# Nanobody design against a bacterial DUF433 domain-containing protein

Target, a bacterial DUF433 domain-containing protein: MKREDVFHRDPEILGGTPVFTGTRVPVDSLIQHLRHGKRIDEFLDDFPSVEREQAEAFLQLAEESVLAEEPPPPAT

Starting nanobody, numbered sequentially along the chain: EVQLVESGGGLVQPGGSLRLSCAASGYTSDSNPMGWYRQAPGKGREFVAAIVSVSNTKYADSVKGRFTISRDNSKNTVYLQMNSLRAEDTAVYYCAALPPREPDGFYWGQGTQVTVSS

Modelled complex:
């Protein structure tokens, strides 16, 4: 699943907040569900326009983003 | 039956302040996105402010530094504090929400009129 299939921004949707592509549901809403102890299944039940594949792909992109942010120290 | 009820609009002089309220019913709004849009006569509806989560708020450039959105989950209510009001802020202000288990589209209130005039 490509990045643009997972989320996008539209200035008219909550001021450009990242949303799952094809929906008005912010990617942040998934994170808040998980932070408050809810399962991903509960999130998908609350927002059925979001596909499970999109939600899981977003979590993977978030992890990859974190894993990629430690550049190696410069060689001396 | 999700309902959004705006209040707090009125007539105010330039430089004045108003606080709008949007009371949500039919669902618990605590972690769900809510926001404010406005529509001036003869113009399209434009984004004003949104609260996506406790630490995730957005503002239109034209209102940054003057308007503040906040939420009181105990009252299921979102507020828009509007300071340093200008004539161009005159519009009907609409509360918007994305409730759970509803079609993927914004639910809208009926609007509250804000008029800024000398």
């Amino acid at each position: 699943m490509k990045r643009e299939d997972v989320f996008h921004r539209d200035p008219e949707i909550l001021g450009g907040t990242p949303v799952f592509t094809g929906t008005r549901v912010p990617v942040d809403s998934l994170i808040q569900h998980l932070r408050h102890g809810k399962r991903i299944d509960e999130f998908l039940d609350d927002f059925p326009s979001v596909e499970r594949e999109q939600a899981e792909a977003f979590l993977q992109l978030a992890e990859e983003s974190v894993l990629a942010e430690e550049p190696p120290p410069p060689a001396t | 039956e999700v309902q959004l009820v705006e209040s707090g609009g009125g007539l105010v002089q330039p430089g004045g302040s108003l606080r709008l309220s949007c009371a949500a019913s039919g669902y618990t709004s605590d972690s769900n996105p809510m926001g404010w849009y406005r529509q001036a006569p003869g113009k399209g509806r434009e984004f004003v402010a949104a609260i996506v989560s406790v630490s995730n708020t957005k503002y239109a450039d034209s209102v940054k530094g003057r308007f503040t959105i906040s939420r009181d989950n105990s009252k299921n209510t979102v507020y828009l504090q509007m300071n340093s009001l200008r004539a161009e802020d005159t519009a009907v202000y609409y509360c918007a929400a994305l409730p759970p288990r509803e079609p993927d589209g914004f639910y809208w209130g009926q609007g509250t009129q804000v008029t800024v005039s000398s």

All structures and binding effects described here were predicted by computation, and none was measured.

Step 1. The binder swaps N56W, P100D and D104N were predicted to weaken binding. In CDR3, P100 had packed against target D46, while D104 had hydrogen-bonded to the backbone of target R24; N56 in CDR2 had only grazed target D28. The variant could not be placed reliably, so disruption of the CDR3 contacts was only a plausible cause. The starting design remained the parent sequence.

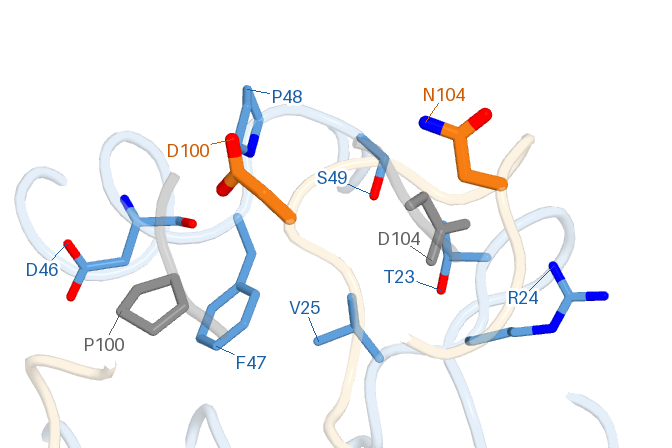
D104N and P100D overlaid on the parent's pose near target R24 and D46, with old side chains gray, new ones orange and target residues blue. Throughout, dashed lines are the polar contacts of just the one model drawn; the text follows the consensus of the predictions, so the two can differ.

Step 2. With N32E, P33L, P100L and G105L, predicted affinity fell steeply. P33 in CDR1 had rested on target L14 and P26, and P100 on target D46, whereas N32 and G105 had hardly met the target. Replacing both prolines may have altered loop shape as well as packing, but no dependable pose emerged to show it.

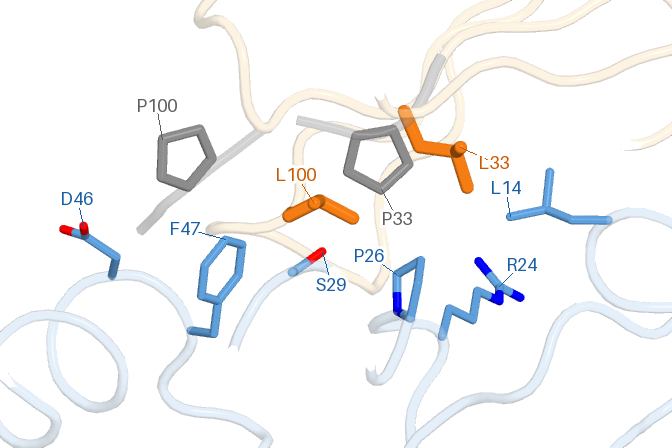
P33L and P100L near target L14, P26 and D46.

Step 3. The calculation strongly disfavored K58S, P100A, D104V and F106L. K58 in CDR2 had lain against target T17, and the ring of F106 in CDR3 against target L14 and R24. P100 and D104 had also been in contact, so every swap changed part of the interface. The binding mode became uncertain, and no single swap could be blamed.

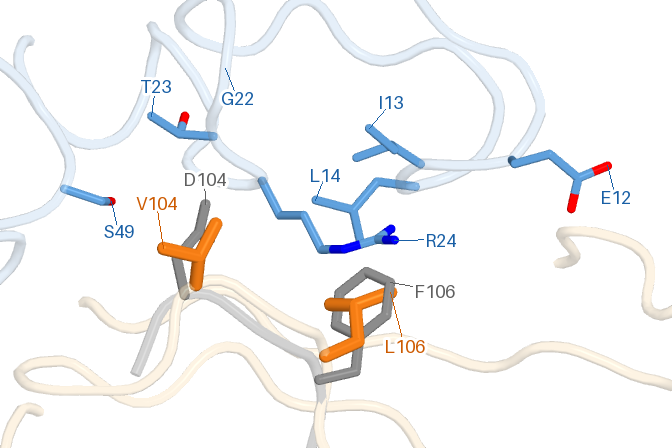
D104V and F106L with target L14, R24 and S49.

Step 4. L98V, P100N, D104T and F106T, all in CDR3, were predicted to be very damaging. L98 had packed against target R24, V25 and F47. Smaller side chains at binder positions 98 and 106 may have covered less of the target's nonpolar surface, although the model gave no reliable new contacts.

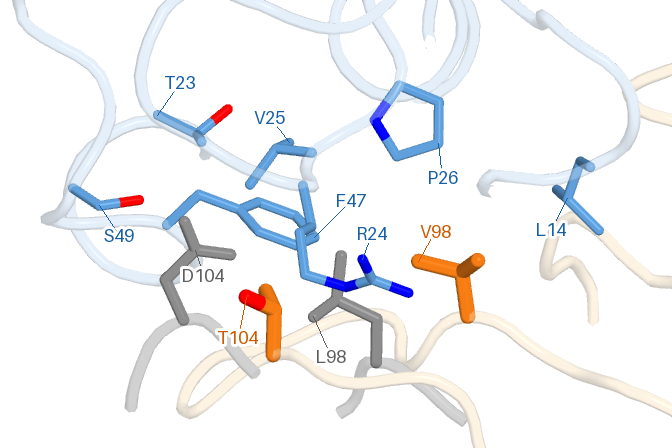
L98V and D104T beside target R24, V25 and F47.

Step 5. Predicted affinity fell sharply with P33H, S53R and L98H. S53 in CDR2 had hydrogen-bonded to target D28 and touched target Q32. Arginine could in principle pair with that aspartate but needs far more room, and the histidines brought polar rings to sites of nonpolar packing. Without a trustworthy pose, both explanations stayed tentative.

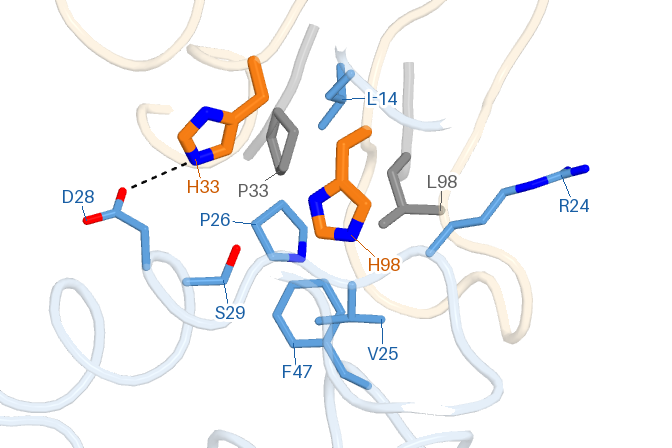
L98H and P33H among target L14, V25, P26 and F47.

Step 6. S31D, N32Y and K58R were predicted to strengthen binding, and the variant became the parent sequence. In CDR1, N32 had merely brushed target F47, but Y32 packed against target H33, D46 and F47 and hydrogen-bonded to target K38 and D46. D31 added a hydrogen bond to target H36, where serine had made no lasting contact. R58 kept the packing on target T17 but placed its positive charge near target R9. The CDR1 gains probably outweighed both this and the lost packing of L98 on target V25 and of D104 on target S49, though no swap was tested alone.

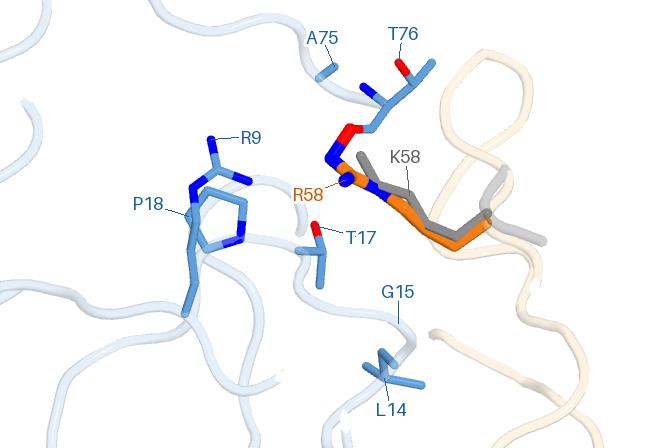
K58R near target R9 and T17.

Step 7. P33F, S53N and F106A were strongly disfavored by the calculation. They put a large ring in place of the compact proline beside target P26, replaced the serine bonded to target D28, and removed the ring lying on target L14 and R24. Crowding in one place and a gap in another were possible causes, but the variant had no well-defined pose.

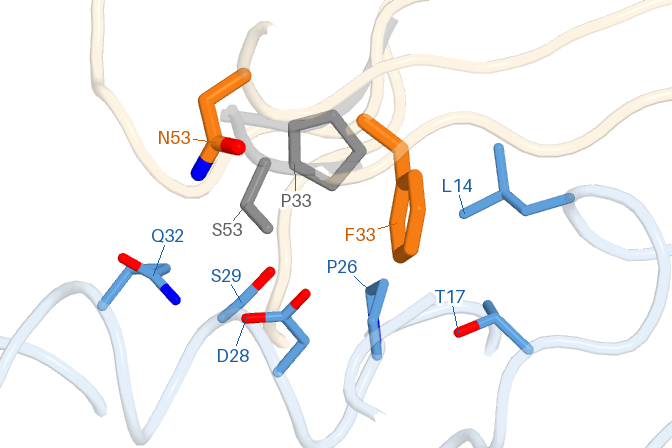
P33F and S53N overlaid on the parent's pose near target P26, D28 and Q32.

Step 8. With Y32S, R58S, D104Q and G105D, predicted affinity fell. Several new contacts looked useful: S58 hydrogen-bonded to target T17, Q104 packed against target F47 and S49, and D105 formed a salt bridge with target R24. S32, however, kept only a faint touch on target F47. The tyrosine's packing and hydrogen bonds seemed to be worth more than these gains together.

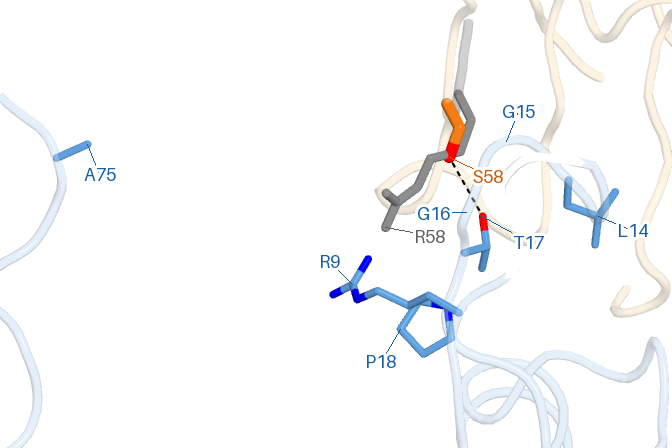
R58S with target R9 and T17.

Step 9. Y32N, R58G, L98Q and P100R were predicted to weaken binding greatly. Binder position 32 reverted to the asparagine that had scarcely reached the target, L98 became polar beside target V25, P26 and F47, and the proline on target D46 was lost. An arginine opposite in charge to that aspartate did not rescue the set, for which no convincing complex was found.

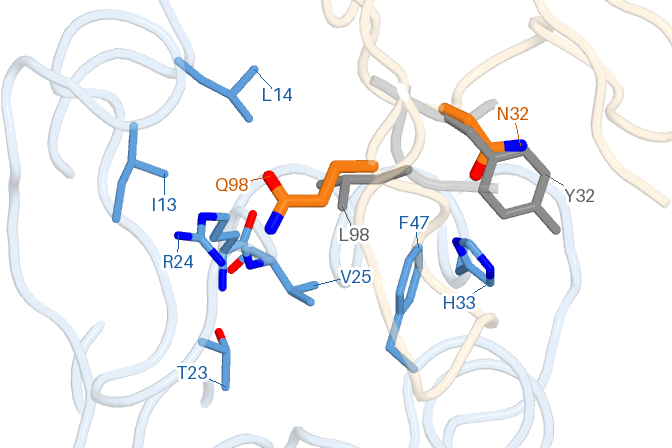
L98Q and Y32N overlaid on the parent's pose near target V25, H33 and F47.

Step 10. Y32K, S55G and L98P brought a large fall in predicted affinity. K32 packed on target F47 but lacked the tyrosine's other contacts, P98 leaned on target R24, and position 55 in CDR2 stayed out of steady contact. P100 and R101 both lost their hold on target D46, including a backbone-to-backbone hydrogen bond from R101. This suggested that the swaps had also displaced part of CDR3.

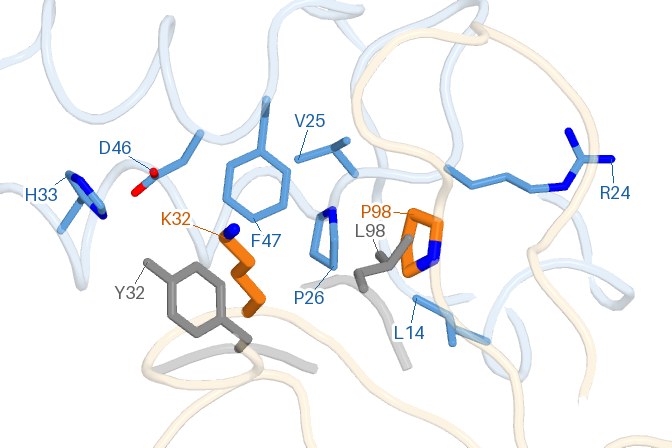
Y32K and L98P with target R24, H33, D46 and F47.

Step 11. D31H, A50F and F106Q were predicted to be highly damaging. D31 had bonded to target H36, while A50 in CDR2 and F106 had both packed on target L14. Phenylalanine may have been too large at position 50, and glutamine a poor substitute for the ring at 106. The new arrangement was too uncertain to tell.

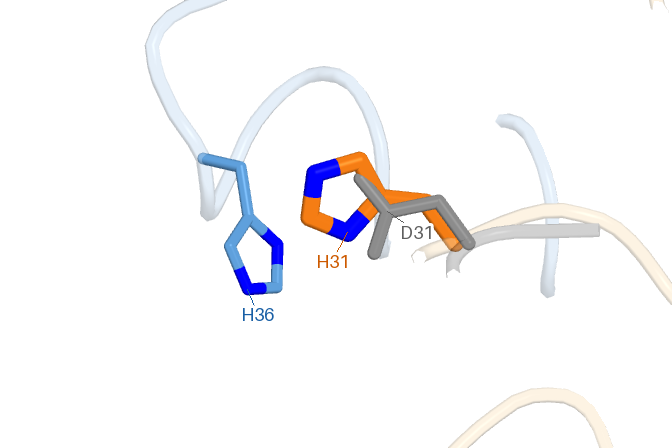
D31H beside target H36.

Step 12. The calculation heavily disfavored A50I, S55G, R58P and R101L. A50 again grew bulkier next to target L14, and proline, which cannot donate a backbone hydrogen bond, replaced the arginine on target T17. Either might have distorted CDR2. R101 had bonded to target D46 through its backbone, and with no reliable pose the effect of changing its side chain was unclear.

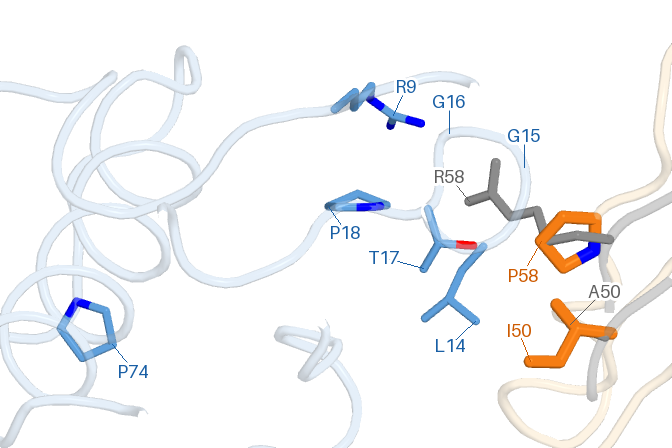
R58P and A50I near target R9, L14 and T17.

Step 13. With S53Y, N56Q, G105D and F106E, predicted affinity fell far below that of the parent sequence. S53 had hydrogen-bonded to target D28, and N56 to target T17 and D28. Longer side chains may have spoiled that geometry, while acids near target R24 apparently could not compensate in a set that also lost the F106 ring. The model did not settle on a binding mode.

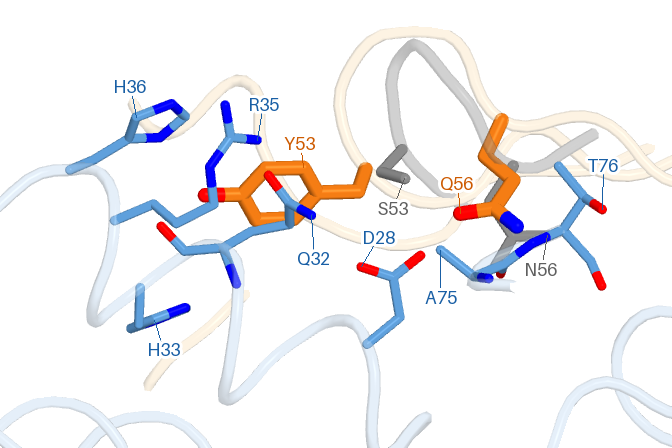
S53Y and N56Q overlaid on the parent's pose near target D28, Q32 and H36.

Step 14. Y32T, T57I, P100S and F106Q were predicted to weaken binding severely. T57 in CDR2 had no stable contact, but Y32 and P100 had both packed on target D46, and F106 on target L14 and R24. Trading these rings for smaller polar side chains was the likely cost, though the variant's own contacts could not be established.

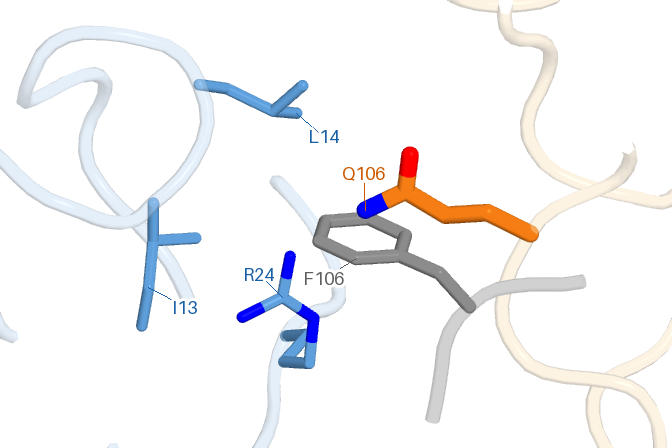
F106Q with target I13, L14 and R24.

Step 15. D30S, V52I, V54E and T57I were predicted to be advantageous, and all entered the parent sequence. In CDR2, I52 kept valine's contacts with target T17, P26 and D28 and also reached target L14. The other swapped positions made no steady contact before or after, so the extra nonpolar reach was the most visible explanation, though it was not isolated. The gain came despite lost hydrogen bonds from D31 to target H36 and from Y32 to target K38, and lost packing of A50 on target L14.

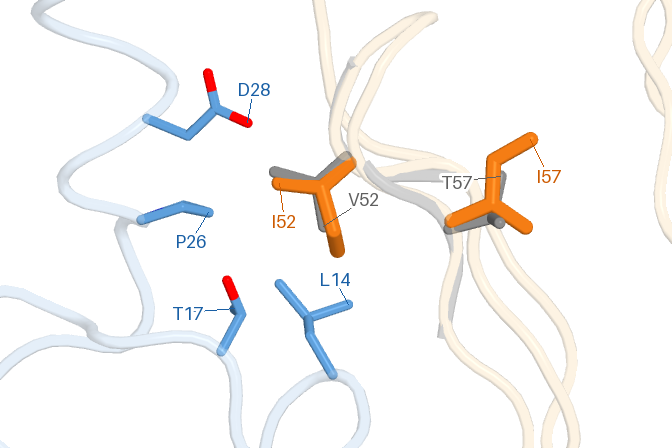
V52I and T57I with target L14, T17, P26 and D28.

Step 16. Predicted affinity fell steeply with P33V, I52F, S53W and L98V. The new side chains all found partners: V33 and F52 packed on target L14 and P26, W53 hydrogen-bonded to target H36, and V98 met target R24 and V25. Yet positions 52 and 53 both let go of target D28, and N56 lost its bond to target T17. Added bulk seemed a poor exchange for the original CDR2 fit.

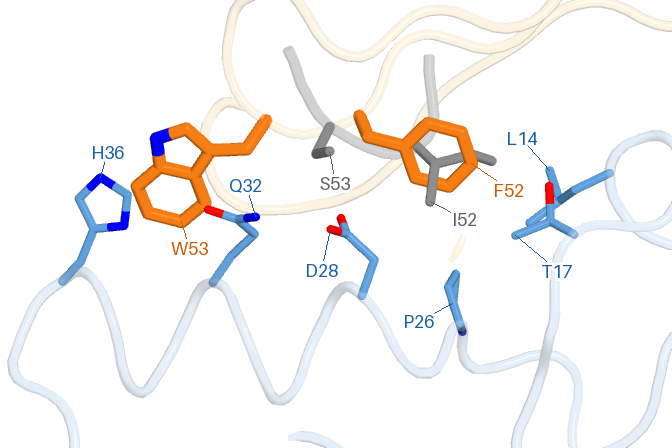
I52F and S53W near target P26, D28, Q32 and H36.

Step 17. P99V, P103G and D104E were predicted to be tolerated, leaving binding about unchanged, and were not carried forward. Within CDR3, V99 skimmed target F47 as proline had, and position 103 remained free of steady contact. The longer E104 packed more fully against target S49, with no evident net benefit.

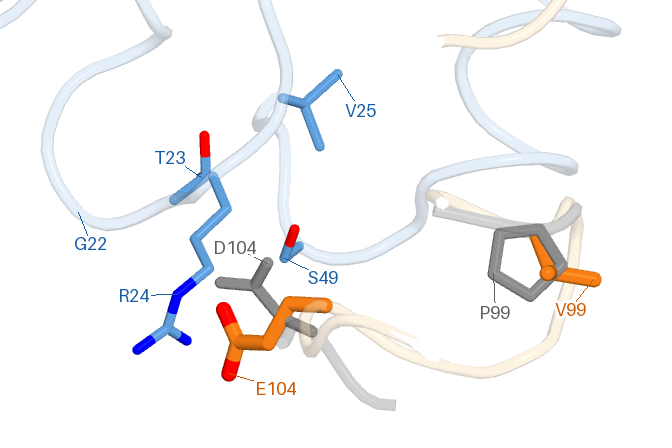
D104E and P99V with target R24 and S49.

Step 18. R58Q, L98W and G105E were strongly disfavored by the calculation. Q58 removed the positive charge near target R9 but loosened the packing on target G15 and T17. W98 pressed on target L14 and R24, giving up leucine's light contacts with target V25, P26 and F47, and E105 formed no salt bridge with target R24. These modest shifts did not fully explain so large a fall.

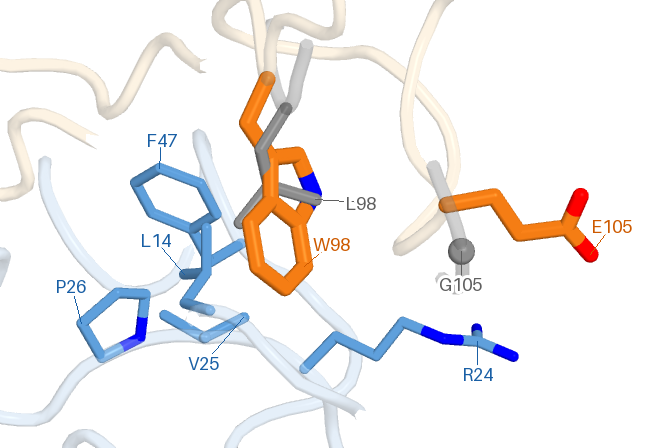
L98W and G105E among target L14, R24, V25 and F47.

Step 19. With R58N, P99V, E102F and P103G, predicted affinity rose, and the swaps were kept. N58 hydrogen-bonded to the backbone of target L14 and carried no charge to repel target R9. Y32 regained its bond to target K38 and A50 its packing on target L14, while N56 lost its bonds to target T17 and D28. V99 and G103 had been part of the neutral set in step 17, and F102 made no steady contact, so R58N was the likeliest contributor.

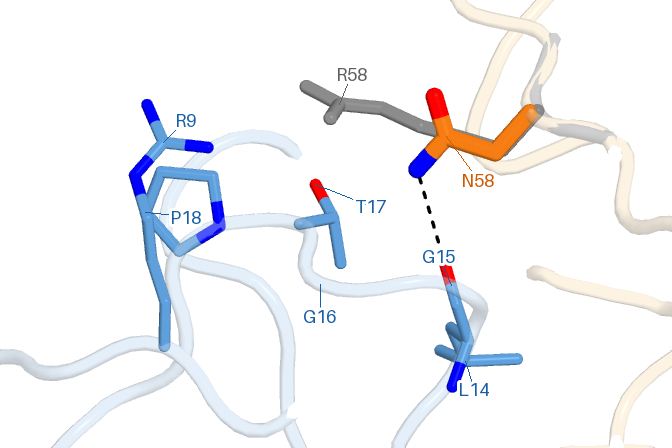
R58N beside target R9, L14 and T17.

The best design came from step 19. It carried D30S, S31D, N32Y, V52I, V54E, T57I, K58N, P99V, E102F and P103G, and was predicted to bind far better than the starting nanobody, with moderate confidence in the modelled interface.

Final sequence: EVQLVESGGGLVQPGGSLRLSCAASGYTSSDYPMGWYRQAPGKGREFVAAIISESNINYADSVKGRFTISRDNSKNTVYLQMNSLRAEDTAVYYCAALVPRFGDGFYWGQGTQVTVSS

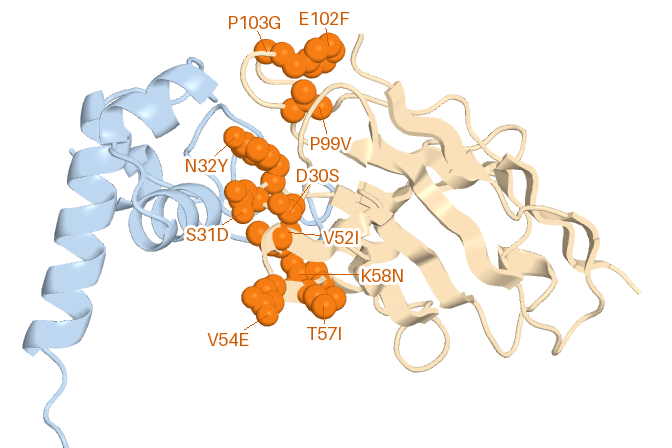
The whole final complex, with the target pale blue, the binder pale orange and side chains that differ from the start as orange spheres.

The predictions favored a binder that surrounded target L14 with nonpolar side chains and hydrogen-bonded to the backbone of its loop. Binder A50, I52, F106 and framework F47 supplied the packing, and the neutral N58 and framework Y37 supplied the bonds; the two framework residues were never varied. Beside target P26 and D28, the preferred binder residues were a compact proline at 33, an aliphatic isoleucine at 52 and a small hydrogen-bonding serine at 53. Around target D46 and F47, the calculation favored tyrosine at binder position 32, able both to pack and to hydrogen-bond, supported by L98, P100 and R101. In the final model, R101 held target D46 through both a backbone hydrogen bond and a salt bridge.

Every set that replaced binder Y32, P33, A50, S53, L98, P100 or F106 was disfavored, although grouped swaps left their individual costs uncertain. The predictions argued against bulky residues at 50 and 53, against losing the aromatic rings at 32 and 106, and against relying on an acid at 105 to exploit target R24. They left the most freedom at binder positions 30, 54, 57, 99, 102 and 103, which had little or no contact with the target.